The target was the C-terminal domain-containing protein of the bacterial ATP-dependent RNA helicase HrpB: MCEVLWGMLSYGQQQEVRSIAPSHITVPAGSEIRLEYRLGTEAPVLRVRLQECFGLADTPAVDRGRRPVLMELLSPGFKPVQLTSDLRSFWSGTYFEVRKELRRRYPKHSWPENPLEAEAVRGVQKRR

The starting binder was an antibody Fv: VH: QVQLQESGPGLVAPSQSLSITCTVSGFSLTGYAVNWVRQPPGKGLEWLGMIDGEDIKFYNSALKSRLSISKDNSKSQVFLKMNSLHTDDTARYYCARLFSQNKAYWGQGTTLTVSS VL: DIVLTQSPASLSASVGETVTITCRASGNIINRLAWYQQKQGKSPQLLVYYASYLADGVPSRFSGSGSGTQYSLKINSLQPEDFGSYYCQHDWGDSATFGGGTKLEIK

Modelled complex:
């Protein structure tokens, strides 16, 4: 169904749709993550592990930057941690409560005190 | 389509062990945590434990000494083992994918009766 | 494990009334709280997740609120189909325990 409708658009129309309602967002760790457009929410959901977002100061947005996505932030094991559309507020507050728990449960992963200056990773802490 | 289904022995004698299998479809066990929950007849819900996508296991501390949760990602199966059964362990046992979405997914549950 | 103290344990109310069920956590659970409705003989159904977000298909007469250690489920304008049991659950830290439940009976 969606492939047929997509094929009916011109290249220019396809580019306009992508700027308003992208199918994926690339996060600092390099993952291209599919956005989930849910009924009952005005913004799509970005389901992403927290360590993949280190260095990302503000919530990604769709609709040409006007609509922040709803971020479902996850543990390394994909257990829910937080749901927020205000990533900046999360980093300055709730992250530190989350950090205490994640350091205890996932000690092989890096949980920096300053997440905005840290390298985003998909996996465990790099050996040095 | 996300589905979870429990299968277990139905009837077990006291002091023996319980093994229940949860077979999932529609999602990968490496991408979601799966929970075990039970409900004794006429009583409330009791969380037993969960296993996450990195095989980290979480247990109800009151039952931890008797519980073991494991999984086989390639078979899409999660396993609950409980030792030293008592008649108080009589309940409906559920596996469920909880808290990660705007929907929760529960199995139908399987009834365990612990009786001599 | 974090203990959820749910109150009241049972509640009688008339159709059209507004009721509030509370859930108190023994420690901060950072809004990681869900509310479920369970009808007799059925699996629980999600009403609210992350303290205040309605699950798919849940009527707007249901609302969740709270933060930290204090959370509430409010049901406006009770309908006959709202009979049943209600549970809160958290998943913060090492456990994902349930509250003791509230049985809602209509007068």
């Amino acid at each position: 169904m969606c492939e047929v409708l997509w094929g009916m658009l011109s290249y220019g129309q396809q580019q306009e749709v992508r700027s308003i309602a992208p199918s994926h967002i690339t996060v600092p760790a390099g993952s291209e993550i599919r956005l989930e457009y849910r009924l009952g929410t005005e913004a799509p959901v970005l389901r992403v592990r927290l360590q993949e977002c280190f260095g990302l100061a503000d919530t990604p947005a769709v609709d040409r930057g006007r609509r922040p996505v709803l971020m479902e932030l996850l543990s390394p094991g994909f257990k829910p941690v937080q749901l927020t559309s205000d990533l900046r507020s999360f980093w300055s507050g709730t992250y530190f409560e989350v950090r205490k728990e994640l350091r205890r449960r996932y000690p092989k992963h890096s949980w920096p005190e300053n997440p905005l200056e840290a390298e985003a990773v998909r996996g465990v802490q790099k050996r040095r | 389509q996300v589905q979870l289904q429990e299968s277990g022995p139905g009837l077990v004698a006291p002091s023996q062990s319980l093994s229940i299998t949860c077979t999932v479809s529609g999602f990968s066990l490496t991408g979601y945590a799966v929970n075990w929950v039970r409900q004794p007849p006429g009583k409330g819900l009791e969380w037993l434990g969960m296993i996450d996508g990195e095989d980290i296991k979480f247990y109800n501390s009151a039952l931890k000494s008797r519980l073991s949760i494991s999984k086989d990602n390639s078979k899409s199966q999660v396993f609950l083992k409980m030792n030293s059964l008592h008649t108080d362990d009589t309940a409906r046992y559920y596996c469920a994918r909880l808290f990660s979405q705007n929907k929760a997914y529960w199995g139908q549950g399987t009834t365990l009766t612990v009786s001599s | 494990d974090i203990v959820l103290t749910q109150s009241p344990a049972s509640l009688s109310a008339s159709v059209g009334e507004t009721v509030t069920i509370t859930c108190r956590a023994s420690g901060n659970i950072i809004n990681r709280l869900a509310w479920y409705q369970q009808k007799q003989g059925k699996s629980p159904q999600l009403l609210v997740y992350y303290a205040s977000y309605l699950a798919d298909g849940v009527p707007s007469r249901f609302s969740g609120s709270g933060s930290g250690t204090q959370y509430s489920l409010k049901i406006n304008s009770l309908q006959p189909e709202d009979f049943g049991s209600y549970y809160c659950q958290h998943d913060w830290g090492d456990s994902a325990t349930f509250g003791g439940g509230t049985k809602l009976e209509i007068k």

The site centered on a target loop running from Pro76 to Pro80. Around it lay strands carrying Arg47, Glu72, Val81 and Leu83, and a helical face running from Thr94 to Arg105, followed by Tyr106. Antibody residues carry H: or L: for the heavy or light chain, numbered sequentially along each, while residues without a prefix belong to the target.

All structures and binding outcomes here were computed, and none was measured. Each step was compared with the reference, the best design up to that point.

Step 1 combined H:Y32H, L:I30T, L:Y50N and L:D56Y. H:Tyr32 had rested on Arg47, L:Ile30 on Thr94, and L:Tyr50 on Gln82 and Leu83, while L:Asp56 grazed Leu39. Predicted affinity fell sharply, and the model could not place the variant reliably. Shrinking three packing side chains at once may have been too much, though no one swap could be blamed.

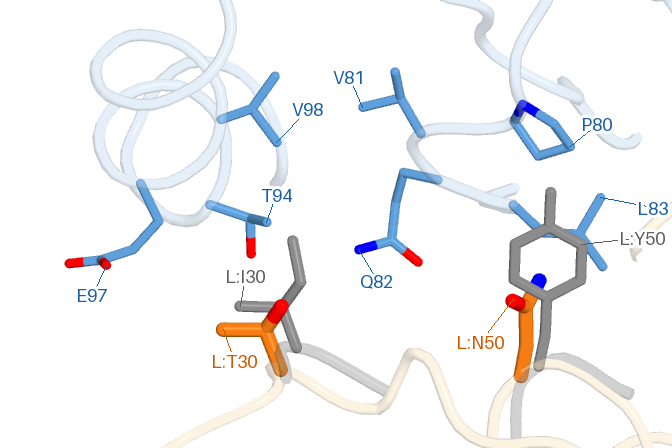
L:Y50N and L:I30T near Gln82, Leu83 and Thr94, with the variant laid onto the earlier pose (old side chains gray, new ones orange, target residues blue). The close-ups each come from a single predicted structure, whose polar contacts are dashed; the text goes by what most predictions agree on, which may be fewer bonds.

Step 2, H:A33W, put a large ring in place of a CDR-H1 methyl group that just reached Phe78. The variant was less likely to bind, by the model. Tryptophan did contact Lys79 and Pro80, but its bulk probably crowded the central loop.

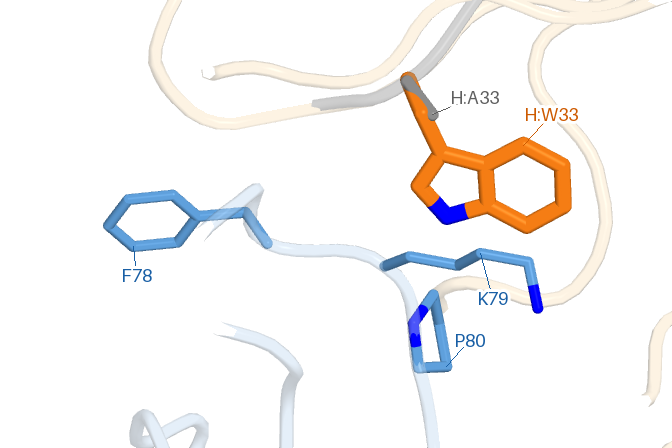
H:A33W beside Phe78, Lys79 and Pro80.

Step 3 was H:D52L, in CDR-H2, where the aspartate lay against Gly77 and hydrogen-bonded to Tyr106. This was predicted to weaken binding greatly, and no dependable pose emerged. Leucine is similar in size but cannot form that bond, which suggested that this spot needed a polar group.

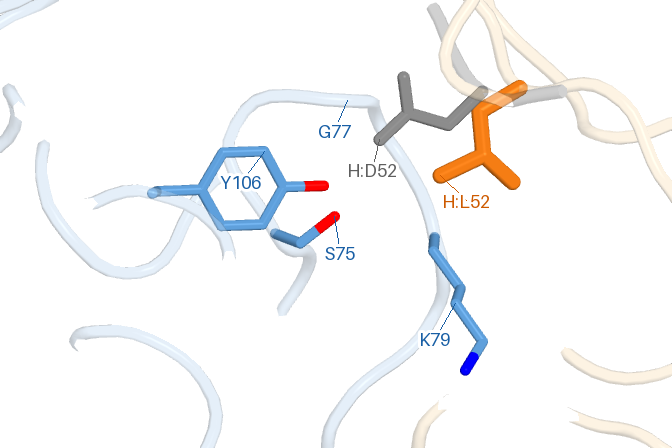
H:D52L near Gly77 and Tyr106.

In step 4, H:F58D replaced a CDR-H2 ring that leaned on Lys79 and Arg105. Predicted affinity rose, and the variant became the reference. The aspartate formed a salt bridge with Arg105, and a negative charge likely suited these basic neighbors better than a ring did. Elsewhere, H:Gln101 and L:Gly93 gained backbone hydrogen bonds to Glu72 and Lys79, respectively, while some packing was lost.

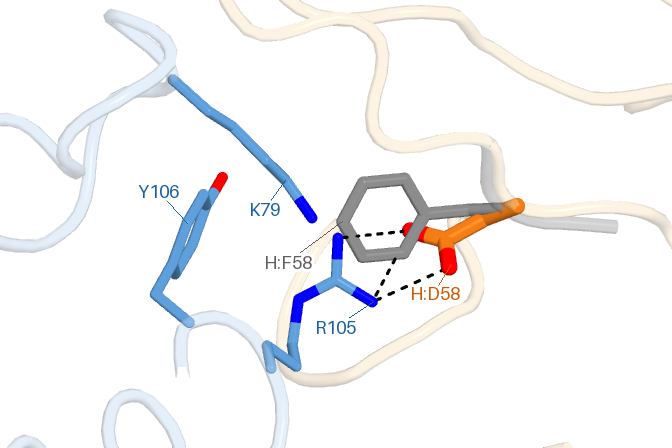
H:F58D with Lys79, Arg105 and Tyr106.

Step 5 tried H:A33V, again replacing the alanine at the edge of Phe78. The model rated this design more likely to bind, and the swap was kept. Valine nestled against Lys79, although H:Glu54 lost a hydrogen bond to His109. Tryptophan had reached Lys79 too, so the difference was probably fit, with room for a small branched side chain but not for a double ring.

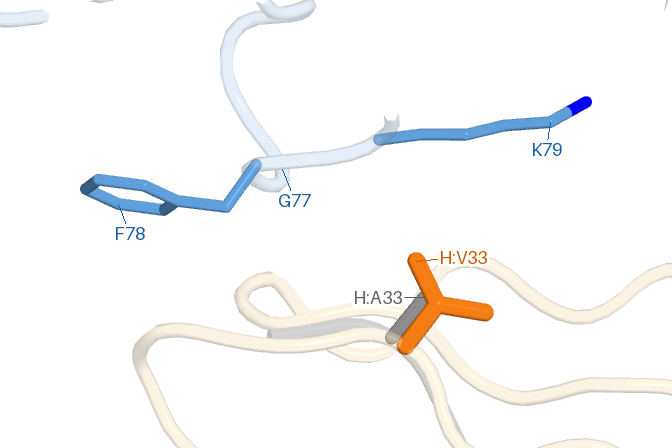
H:A33V next to Gly77, Phe78 and Lys79.

Step 6 was H:G31E, at a CDR-H1 glycine whose backbone hydrogen-bonded to Arg47. Predicted affinity held steady, so the reference stayed. Glutamate kept the backbone bond and added packing on Phe78, but formed no salt bridge with the arginine.

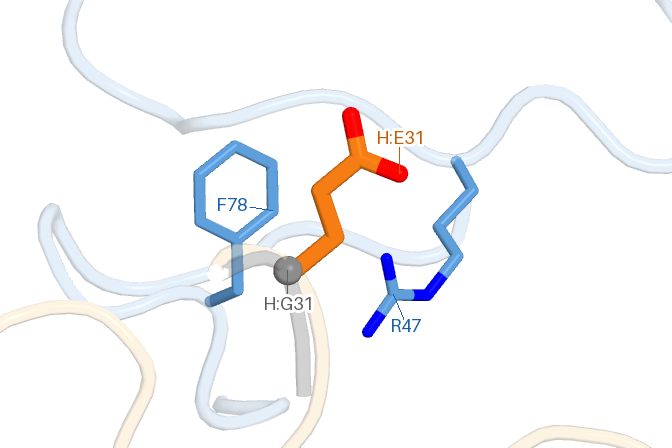
H:G31E near Arg47 and Phe78.

Step 7 repeated H:G31E together with H:I56L, H:Q101P and H:N102G. H:Ile56 had lain against Tyr106. In CDR-H3, H:Gln101 only brushed Glu36, Arg38 and Glu72, while H:Asn102 hydrogen-bonded to Arg38. The set was predicted to strengthen binding, and all four swaps entered the reference.

H:Leu56 now spanned Arg105 and Tyr106, H:Pro101 sat on Val45 and Glu72, and H:Gly102 made no lasting contact. The extra packing, perhaps helped by proline restraining the loop, may have outweighed the lost bond to Arg38. H:G31E had made no difference alone, and the other swaps could not be separated.

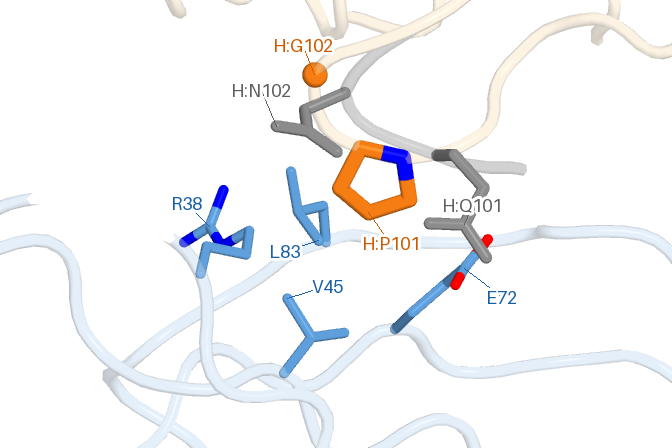
H:Q101P and H:N102G near Arg38, Val45 and Glu72, with the old binder laid onto the new pose.

Step 8 brought together H:E31P, H:D52N, L:Y50T and L:Y53F. The heavy-chain residues had contacted Arg47 and Phe78, and Gly77 and Tyr106, respectively. Both CDR-L2 tyrosines covered Leu83, with L:Tyr50 also reaching Gln82 and L:Tyr53 reaching Leu70. By the model, binding was about as likely as before, and nothing was adopted.

Both heavy-chain positions kept their contacts, while the light-chain pair held only Leu83. H:Asn52 still bonded to Tyr106, suggesting that hydrogen bonding mattered more there than charge.

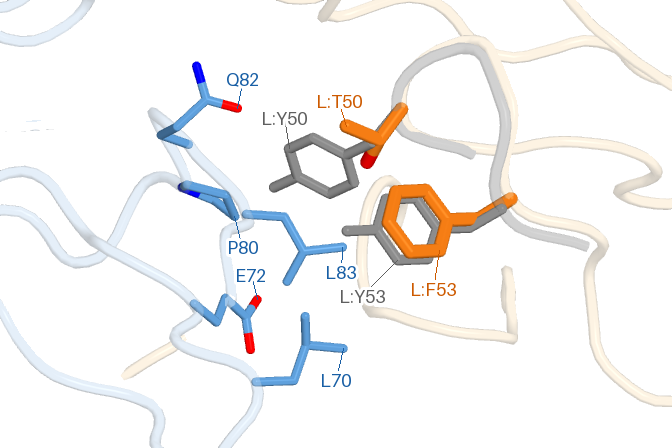
L:Y50T and L:Y53F around Leu70, Gln82 and Leu83.

In step 9, H:F99Y added a hydroxyl to a CDR-H3 ring that skimmed Glu72 and Pro80. Predicted affinity hardly moved, and the swap was left out. Tyrosine settled on Pro80 while H:Met50 lost touch with Lys79, possibly an even trade.

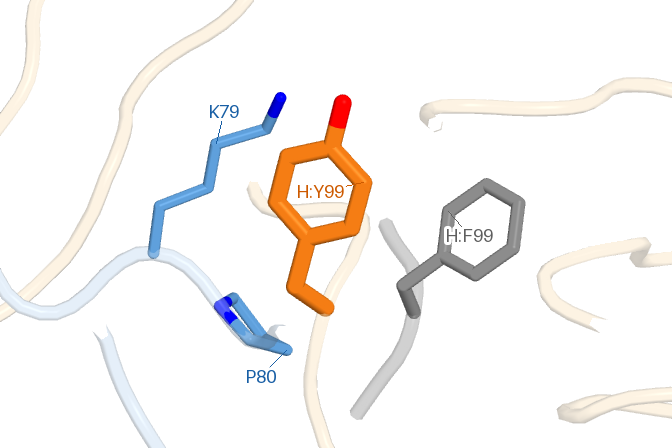
H:F99Y beside Lys79 and Pro80.

Step 10 combined H:G53S, H:L56N, H:F99L and L:Y50L. H:Gly53 had shared a backbone hydrogen bond with Gly77, and H:Leu56 had covered Arg105 and Tyr106. H:Phe99 lay loosely by Pro80, and L:Tyr50 against Gln82 and Leu83. Predicted affinity fell, and the set was dropped.

Serine kept the backbone bond and added another to Gly77, and H:Leu99 met Pro80. However, H:Asn56 scarcely reached Tyr106 and L:Leu50 retained only Leu83. Lost packing was a plausible cause, though the swaps were not tested singly.

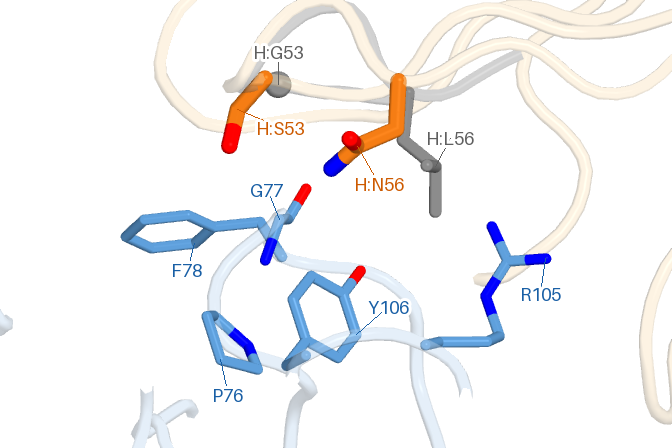
H:G53S and H:L56N near Gly77, Phe78, Arg105 and Tyr106.

Step 11 made H:V33S, H:D52G, H:S100A and L:R32E. H:Val33 had touched Lys79, H:Asp52 had bonded to Tyr106, and H:Ser100 had grazed Glu72. L:Arg32, in CDR-L1, had bonded to the Pro80 backbone and rested on Pro80 and Val81. The model judged this variant less likely to bind, so the reference stood.

The valine's packing and both hydrogen bonds disappeared, with L:Glu32 touching only Val81. A new salt bridge from L:Asp91 to Lys79 apparently did not make up for the combined loosening around the central loop.

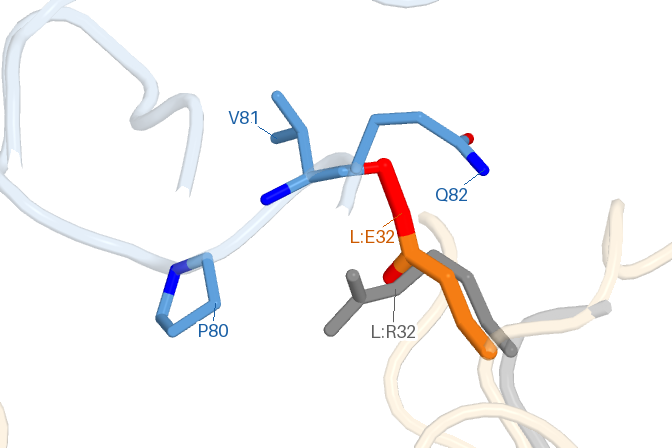
L:R32E with Pro80, Val81 and Gln82.

Step 12 tested L:Y53F alone, at the tyrosine lying across Leu70 and Leu83. It was predicted to leave binding much the same and was not kept. Phenylalanine held Leu83 but let go of Leu70, so the hydroxyl seemed dispensable.

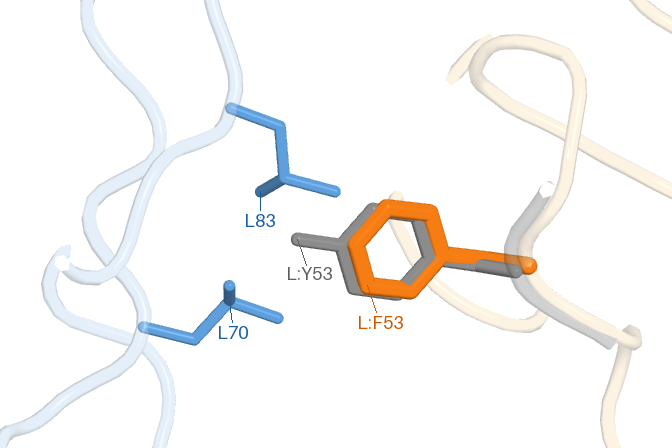
L:Y53F near Leu70 and Leu83.

Step 13, L:G93L, changed a CDR-L3 glycine whose backbone by then bonded to Arg105. Predicted affinity stayed level, as did the reference. Leucine gave up that bond and lay against Glu101, while H:Leu56 slipped off Arg105 and L:Tyr49 gained a bond to Arg38. These shifts may have cancelled out.

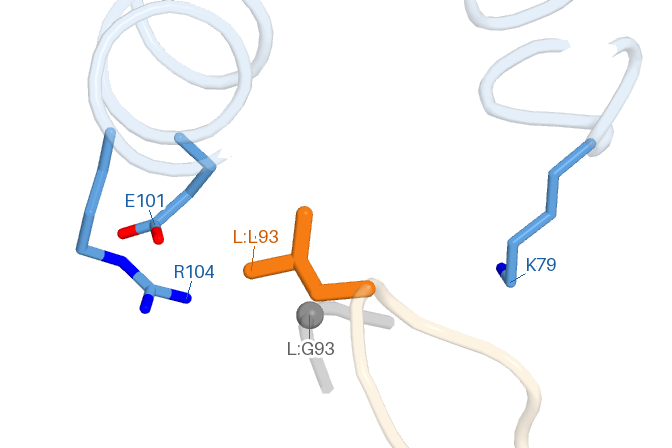
L:G93L near Lys79, Glu101 and Arg104.

In step 14, L:Y50F removed the hydroxyl from the ring covering Gln82 and Leu83. The variant was no more or less likely to bind, by the model, and was set aside. Both contacts survived, suggesting that the ring alone was enough to make them.

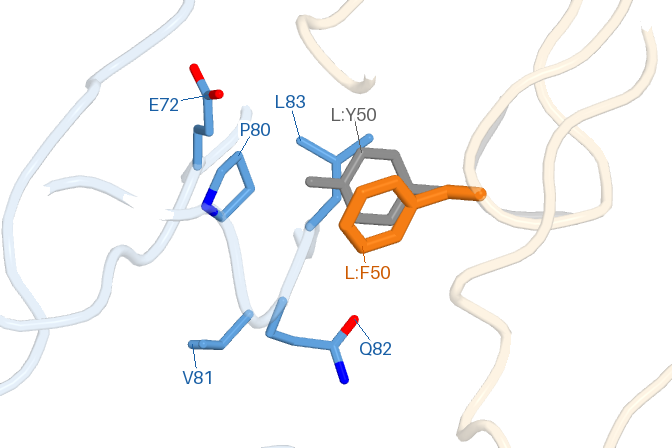
L:Y50F beside Gln82 and Leu83.

Step 15 was L:I30L, where the isoleucine rested on Thr94 and Glu97 of the helix. Predicted affinity was essentially unchanged, and isoleucine stayed. Leucine traded that packing for a backbone hydrogen bond to Gln82, apparently of similar worth.

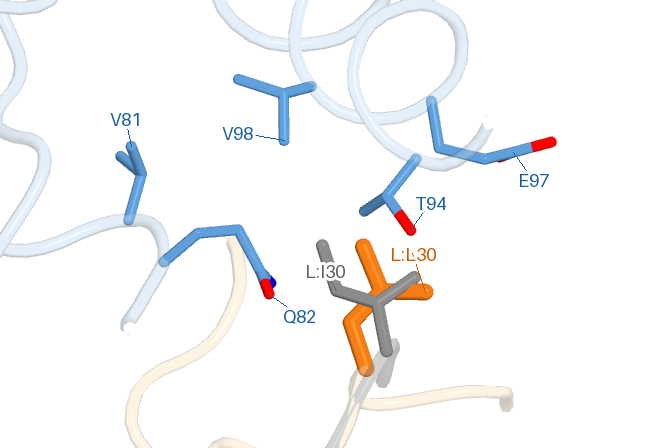
L:I30L near Gln82, Thr94 and Glu97.

Step 16, L:R32W, replaced the arginine that contacted Pro80 and Val81 and bonded to the Pro80 backbone. The model saw little change in the likelihood of binding, so the reference remained. Tryptophan covered Pro80, Val81 and Gln82 and bonded to the Val81 backbone instead. Both side chains offer a broad surface and a hydrogen-bond donor, which probably mattered more than positive charge.

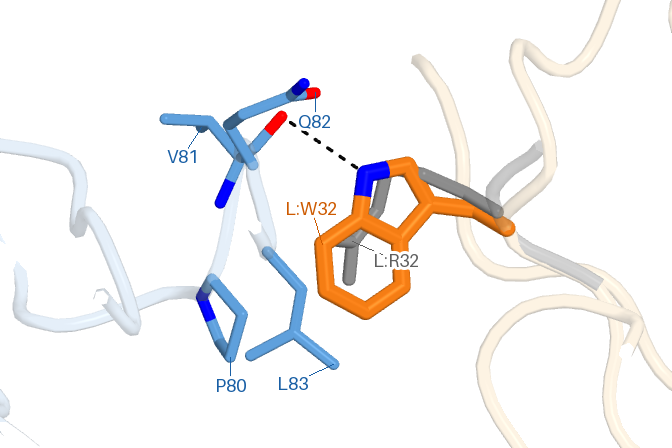
L:R32W along Pro80, Val81 and Gln82.

Step 17 combined H:L56F, H:P101N, L:Y50L and L:G93N. H:Leu56 had packed against Arg105 and Tyr106, H:Pro101 against Val45 and Glu72, and L:Tyr50 against Gln82 and Leu83, while L:Gly93 bonded to Arg105. Together the swaps were predicted to weaken binding, and none was retained.

H:Phe56 kept both partners, H:Asn101 bonded to Glu36, Arg38 and Glu72, and L:Asn93 bonded to Lys79 and Arg104. On the other side, L:Leu50 lost Gln82 and L:Arg32 lost its hold on Pro80. The contacts did not clearly explain the drop, though exposed hydrogen bonds often add little because they compete with water.

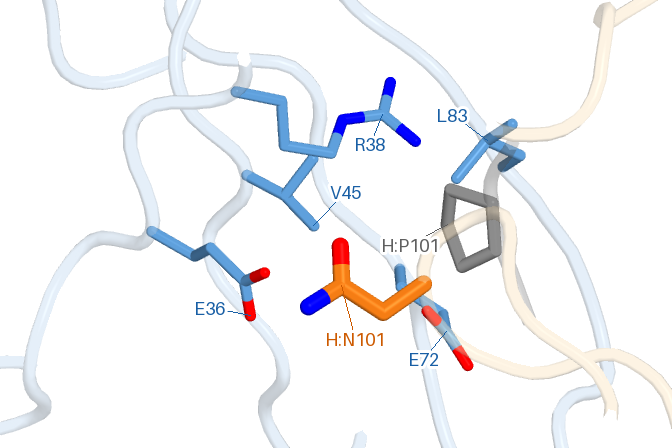
H:P101N among Glu36, Arg38, Val45 and Glu72.

The best design overall was the one from step 7, carrying H:G31E, H:A33V, H:I56L, H:F58D, H:Q101P and H:N102G with the original light chain. Its interface was modelled confidently, and it was predicted to bind far more strongly than the starting antibody.

Its sequence was: VH: QVQLQESGPGLVAPSQSLSITCTVSGFSLTEYVVNWVRQPPGKGLEWLGMIDGEDLKDYNSALKSRLSISKDNSKSQVFLKMNSLHTDDTARYYCARLFSPGKAYWGQGTTLTVSS VL: DIVLTQSPASLSASVGETVTITCRASGNIINRLAWYQQKQGKSPQLLVYYASYLADGVPSRFSGSGSGTQYSLKINSLQPEDFGSYYCQHDWGDSATFGGGTKLEIK

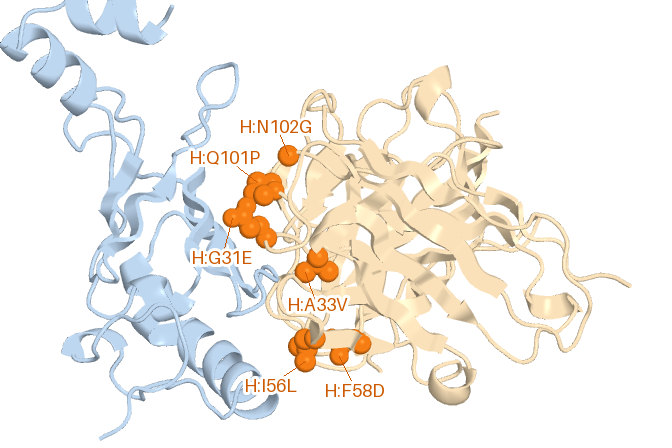
The whole final complex, with the target pale blue, the binder pale orange and the side chains that differ from the start as orange spheres.

On this target, the predictions favored a close fit around the central loop and a negative charge facing Arg105. The clearest preferences were aspartate at H:58, a modest hydrophobic side chain such as valine at H:33 against Lys79, and a small hydrogen-bonding residue, aspartate or asparagine, at H:52 for Tyr106. Leucine at H:56 and proline and glycine at H:101 and H:102 were favored only as part of a group.

The modelled light chain needed to cover the strand from Pro80 to Leu83, with arginine or tryptophan at L:32, and tyrosine or phenylalanine served equally at L:50 and L:53. L:Trp92 and L:Asp94 held the helix but were never varied, while H:31, H:99, L:30 and L:93 tolerated the single swaps tried. The predictions argued against a bulky ring at H:33, a nonpolar residue at H:52, and stripping several packing contacts at once, and they did not reliably reward extra hydrogen bonds.